Interviewer: What surface does this 71-residue minibinder cover on its target, a serine acetyltransferase from Pseudomonadota?

The target sequence is: MDEALERLRQCINGVRPWPQERFDYLHSTQYCQFLYFLGNTIWRHSGDTEVPTKLFLLNKALNGIDCFYEIELPKVFFIGHSVGIVLAKATYGEHLVLYQNSTVGKNHGVAPVLGSGVVMFPNTAIIGRSQVRSGTVISQGVSVINQDTPGDTIVFAGAAGALEFKPLKKPVLDEIFRL

The starting binder is: SEKGLSVEERRKREYELFLDILKTIASFAKSEGMKKENLEIMLEAIIAAAGDPKVRKELRKAAKEILKKYN

The predicted pose of the binder on its target:
């Protein structure tokens, strides 16, 4: 019943730089999460589509994020900047990190599967039949299209459009989340 | 013709949109047995999204009436 605010509270408390137990509706990325959690929670409990649609459209208009209310985001996730984020109805693991202009999209009706601790740096994409395993960090400007990642890796663009994988150290997740 | 929405017409449309959202959230809150304090937080967070300060002021008046009648 107070579930939307409780979901938001738990998410905020999981973000290291954010003060615990403090929702600031003037903080744009917290507000972005508020609109998502409210719309998703209303839809889950009532099956109502009208108010969740209005909240989704408001989030798109104010915060520049295209994240439909039926999409199941993890309990704790972080948005660095919301502008230009577009999310398909896909599988999202815990401790997802999204930066501006990141896209998760379907290809021929197939949606990606993201493990836990996936980081999408600015202007990245995960498209189609892609199993993006836990601990995958996608470097700025890289697209993962119909391709799996091994996990615990940094993904770069390599020669001839191929992806290159380097071992991941964990400074990004430890700096963003209270793990 | 001098077609185009006046400031007052834009304010009226924005007010009506947000008022509809506030009332629907309050109805949902009642059906779910939401705590009044949490409803107040949600209404204020929604009102903050209205761009026009005069619209926000009128929406706050409406929210006070919603909260007064909330169990």
């Amino acid at each position: 019943m107070d579930e939307a605010l409780e979901r938001l509270r738990q998410c905020i408390n999981g973000v290291r730089p954010w003060p615990q137990e403090r929702f600031d509706y003037l903080h744009s990325t917290q507000y972005c999460q508020f609109l998502y959690f409210l719309g998703n929670t209303i839809w889950r409990h009532s099956g109502d589509t009208e108010v969740p649609t209005k909240l989704f459209l408001l989030n798109k208009a104010l915060n520049g994020i295209d994240c439909f209310y039926e999409i199941e985001l993890p309990k704790v996730f972080f948005i660095g900047h919301s502008v230009g984020i577009v999310l398909a109805k896909a599988t999202y693991g815990e401790h997802l990190v999204l930066y501006q202009n990141s896209t998760v999209g379907k290809n021929h009706g197939v949606a990606p599967v993201l493990g836990s601790g996936v980081v999408m740096f600015p202007n990245t994409a995960i498209i189609g039949r892609s199993q993006v395993r836990s601990g995958t960090v996608i470097s700025q400007g890289v697209s993962v299209i119909n391709q799996d990642t091994p996990g615990d890796t940094i993904v770069f663009a390599g020669a001839a459009g191929a992806l290159e994988f380097k071992p991941l150290k964990k400074p990004v997740l430890d700096e963003i989340f209270r793990l | 013709s001098e077609k185009g929405l006046s400031v007052e017409e834009r304010r009226k449309r924005e007010y009506e949109l947000f008022l509809d959202i506030l009332k629907t959230i309050a109805s949902f809150a009642k059906s779910e047995g939401m705590k009044k304090e949490n409803l107040e937080i949600m209404l204020e967070a929604i009102i903050a999204a209205a761009g026009d300060p005069k619209v926000r002021k009128e929406l706050r008046k409406a929210a006070k009436e919603i909260l007064k009648k909330y169990n």

Designer: It covers a mostly helical, hydrophobic patch that includes target L5, F34, L38, I42 and L58, with loop aromatics F23 and Y25 and charged D2 and K54 alongside. Two binder helices lie across it. All structures and binding effects here come from computational prediction, not laboratory measurement. Each variant is compared with the template, the best design so far.

Interviewer: What does E32→L do in the binder's first helix?

Designer: E32 only grazes target H45. With leucine, computed binding goes down. The variant has no reliable bound pose, so contacts cannot explain why.

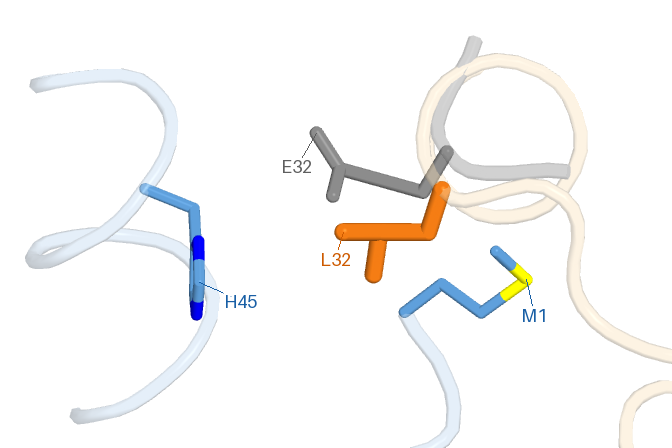
E32→L overlaid on the template's pose, with the old side chain gray, the new one orange, and target M1 and H45 blue. In every panel, a dashed line is a polar contact in that particular model; the text counts only contacts that most of the models share.

Interviewer: And A45→E, in the second helix?

Designer: A45 rests against target Y25 and F34, and its backbone hydrogen-bonds to Y31. The substitution is computed to be unfavorable. No dependable pose emerges, but burying a charge among aromatic rings is probably costly.

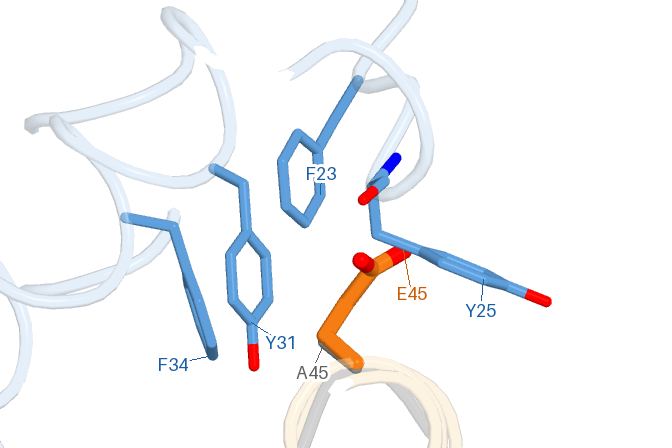
A45→E overlaid on the template's pose, with target F23, Y25, Y31 and F34.

Interviewer: How about T24→I?

Designer: T24, in the first helix, contacts target V51. Computed binding drops. The binder's placement becomes uncertain, leaving it unclear why a more hydrophobic residue does not suit this spot.

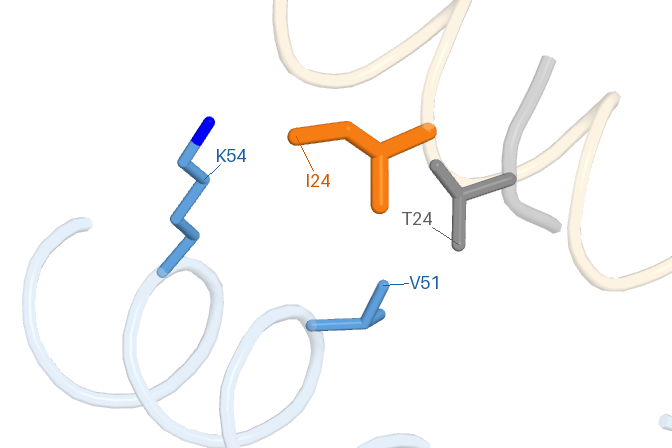
T24→I beside target V51 and K54.

Interviewer: What happens with N38→Y?

Designer: N38, in the second helix, lies against target L5. Tyrosine lowers computed binding. There is no trustworthy pose to inspect, though the ring may be too bulky here.

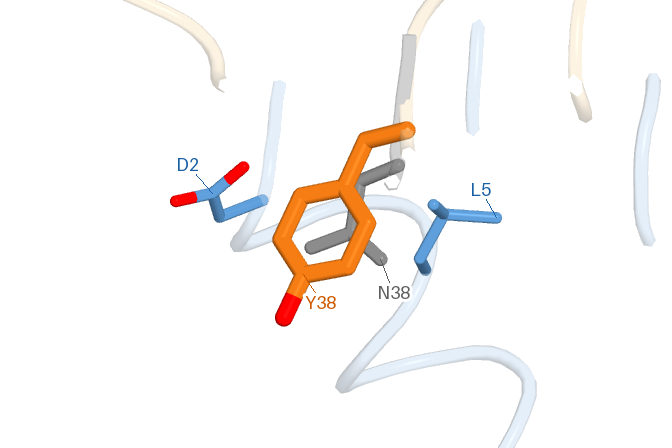
N38→Y beside target D2 and L5.

Interviewer: What about A45→F?

Designer: This replaces the methyl group facing target Y25 and F34, and is computed to be unfavorable. The complex is poorly defined. Phenylalanine matches its neighbors chemically, so space may be the limit.

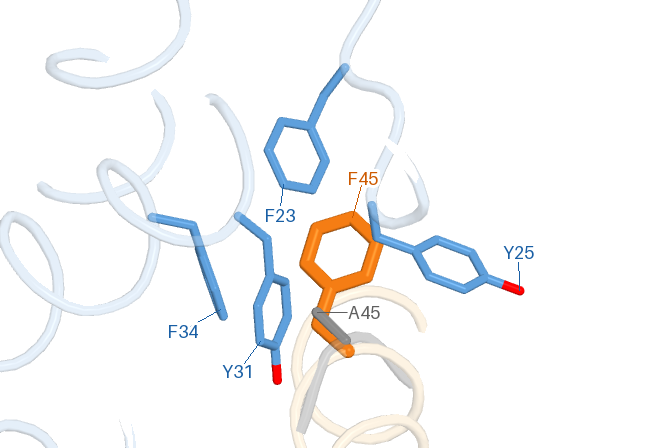
A45→F among target F23, Y25, Y31 and F34.

Interviewer: And A45→I?

Designer: The same alanine against target Y25 and F34 gives way to a branched chain. Computed binding falls, again without a reliable pose. Charged, aromatic and aliphatic replacements all add bulk, which suggests this position needs to stay small.

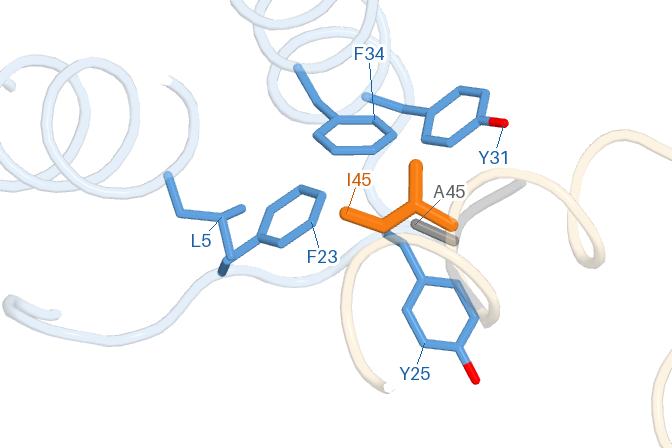
A45→I overlaid on the template's pose, with target L5, F23, Y25, Y31 and F34.

Interviewer: What does I46→R do next door?

Designer: I46 lightly brushes target Y31, F34, L35 and L55. Arginine is computed to be unfavorable. Its position is unresolved, but those largely nonpolar neighbors would offer a charge little compensation for losing water.

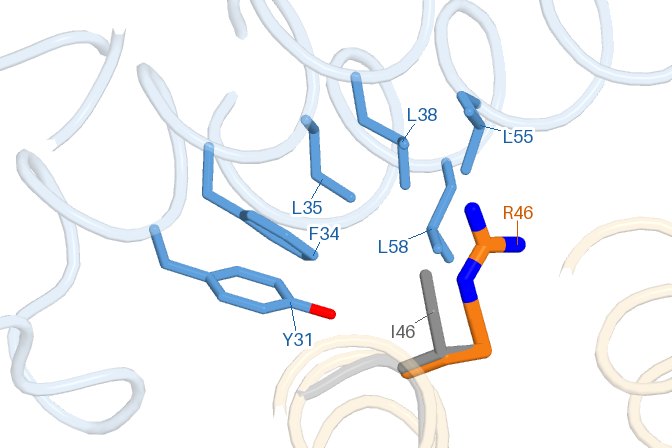
I46→R overlaid on the template's pose, with target Y31, F34, L35, L38, L55 and L58.

Interviewer: How does M42→F fare?

Designer: M42 reaches from the second helix to target L5, F34 and L38. Computed binding goes down. No convincing pose appears; perhaps a rigid ring cannot fit where flexible methionine does.

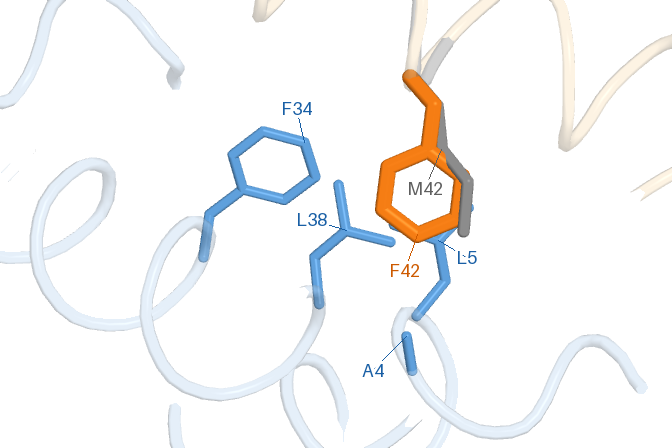
M42→F overlaid on the template's pose, with target A4, L5, F34 and L38.

Interviewer: And M34→A?

Designer: M34, in the loop between the binder's helices, leans on target D2. Computed binding goes up sharply, and this variant becomes the template. Alanine only skims target M1 and D2, but binder F28 gains contact with target M1 and S46, and binder A29 with M1, while binder M42 loses target F34. Removing bulk plausibly lets the target's N-terminus settle against the first helix.

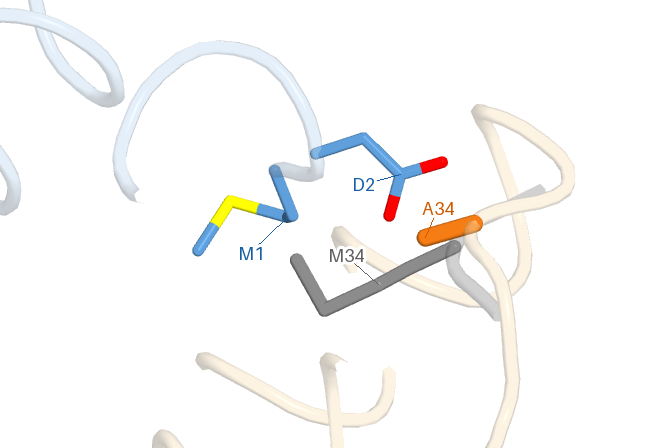
M34→A beside target M1 and D2.

Interviewer: What about L17→E?

Designer: L17, in the first helix, lies against target K54. The substitution is computed to be strongly favorable, so the template now carries M34→A + L17→E. Glutamate has no persistent target contact, and binder N38 stops packing against target D2. The contacts do not explain the gain, though better solvation or longer-range attraction to K54 might contribute.

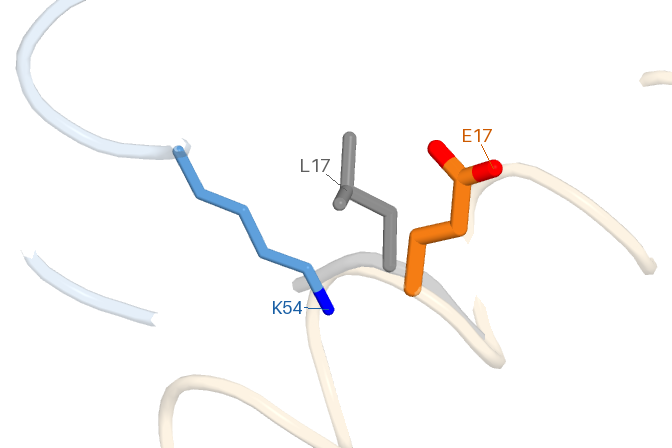
L17→E beside target K54.

Interviewer: What does M42→T do?

Designer: In this template, M42 touches target M1 and L5. Computed binding declines. Threonine meets target M1, F34 and L38, but packing is lost between binder E32 and target H45, and between binder I41 and target F23. Taken with phenylalanine, this suggests that the site prefers a long, flexible chain.

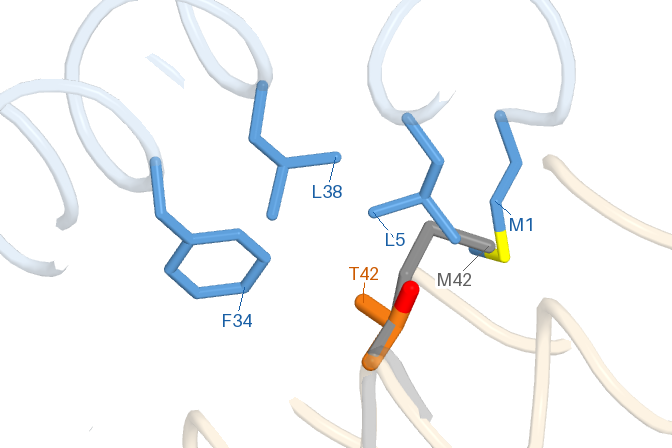
M42→T among target M1, L5, F34 and L38.

Interviewer: And E32→W?

Designer: E32 now hydrogen-bonds to the backbone of target M1 and to target H45, against which it also rests. Tryptophan is computed to be strongly unfavorable. Its ring contacts target M1, I42 and H45, but the hydrogen bonds vanish, and packing apparently cannot replace them.

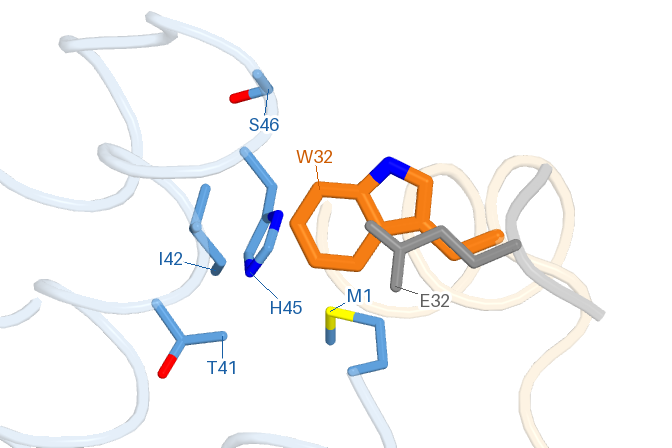
E32→W among target M1, T41, I42, H45 and S46.

Interviewer: How about G33→R, in the loop?

Designer: G33 makes only glancing contact with target D2. Computed binding goes down. Arginine also just grazes D2, forming no salt bridge, and binder E32 loses its packing against target H45. Glycine may permit a loop shape that positions its neighbor.

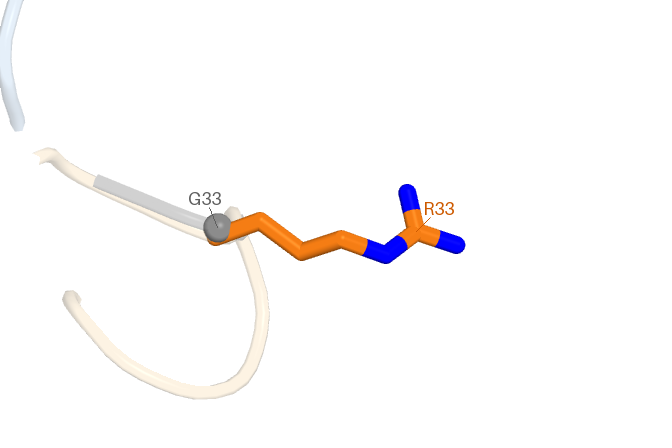
G33→R, with no target residue near enough to be drawn.

Interviewer: What happens with N38→D?

Designer: N38 hydrogen-bonds to target D2 and touches L5. Computed binding falls steeply. Aspartate keeps L5 but loses the hydrogen bond. Binder F28 and A29 lose target M1, F28 also loses S46, and binder E32 sits near the like-charged target E3, although binder I25 and F28 gain target L38 and T41, respectively. Replacing a hydrogen-bond donor with an acid probably repels D2 and displaces the N-terminus.

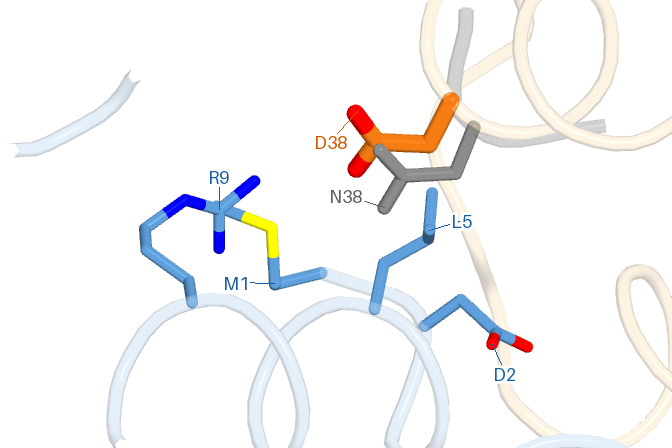
N38→D among target M1, D2, L5 and R9.

Interviewer: And A49→E?

Designer: A49, in the second helix, sits against target Y31 and L58. This is computed to be highly unfavorable. Glutamate keeps Y31 but trades L58 for L62, and binder E32 no longer rests on target H45. A larger, charged residue seems ill suited to this hydrophobic spot.

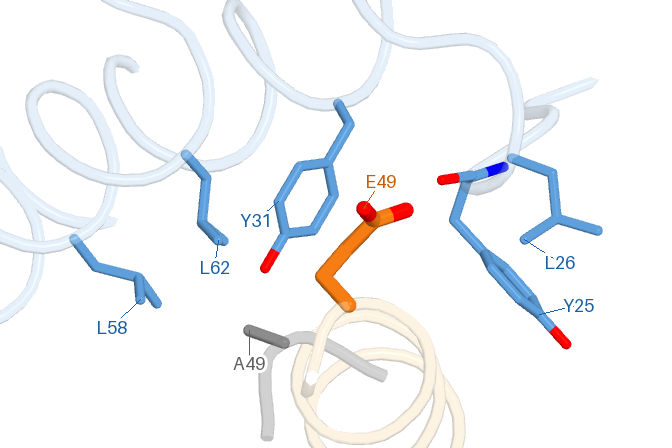
A49→E among target Y25, L26, Y31, L58 and L62.

Interviewer: What does E32→A do?

Designer: It removes the carboxylate that bonds to target M1 and H45. Computed binding goes down a long way. Alanine scarcely reaches M1, and binder I41 loses target F23, while binder N38 gains packing against target D2. The missing hydrogen bonds are the likely cost.

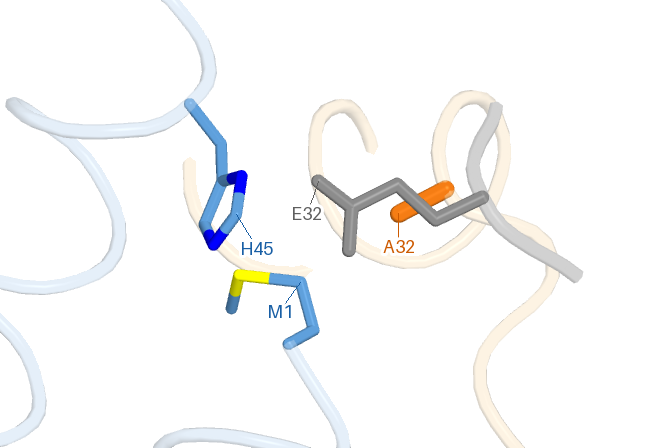
E32→A beside target M1 and H45.

Interviewer: And E32→Q?

Designer: The acid linking target M1 and H45 becomes an amide of similar size. Computed binding drops sharply. Glutamine keeps the bond to the M1 backbone but loses H45; again binder I41 loses target F23 and binder N38 gains packing against target D2. Together with tryptophan and alanine, this points to the charge and the H45 bond. Leucine's result is compatible, although that earlier template lacks these bonds.

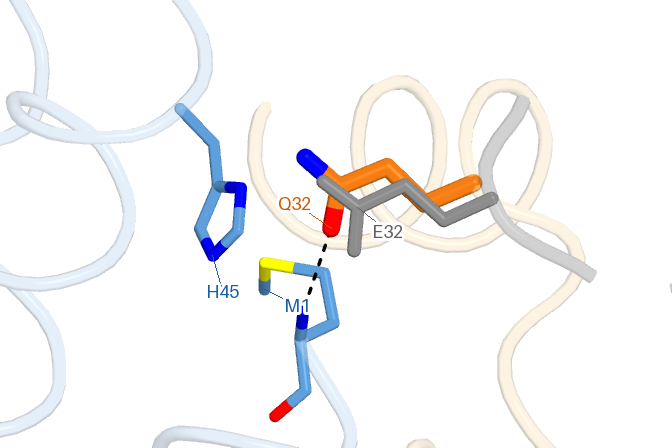
E32→Q beside target M1 and H45.

Interviewer: Which design comes out best overall?

Designer: The one carrying L17→E + M34→A. Its computed binding is far above that of the start, and its interface is confidently predicted.

Its sequence is: SEKGLSVEERRKREYEEFLDILKTIASFAKSEGAKKENLEIMLEAIIAAAGDPKVRKELRKAAKEILKKYN

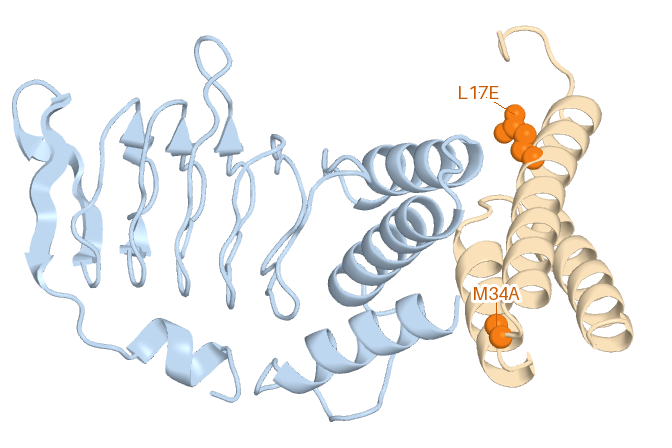
The whole final complex, with the target pale blue, the binder pale orange, and the side chains from L17→E + M34→A as orange spheres.

Interviewer: So what does this target want from a binder?

Designer: The predictions favor a closely fitted hydrophobic face with specific polar anchors. On the first helix, binder F18, I21 and T24 meet target L58, K54 and V51, respectively, and binder D20 forms a salt bridge with K54. Binder I25, F28, A29 and a flexible M42 gather around target M1. On the second helix, the models prefer alanine at 45 and 49 and nonpolar I46 against the target's aromatics.

Near the target's N-terminus, they favor binder glutamate at 32 for M1 and H45, asparagine at 38 for D2, and small loop residues at 33 and 34. At binder position 17, glutamate is preferred to leucine despite having no steady contact. The predictions argue against adding bulk at 24 or 45, putting charge into the hydrophobic face, placing an acid beside target D2, or giving up the carboxylate at 32.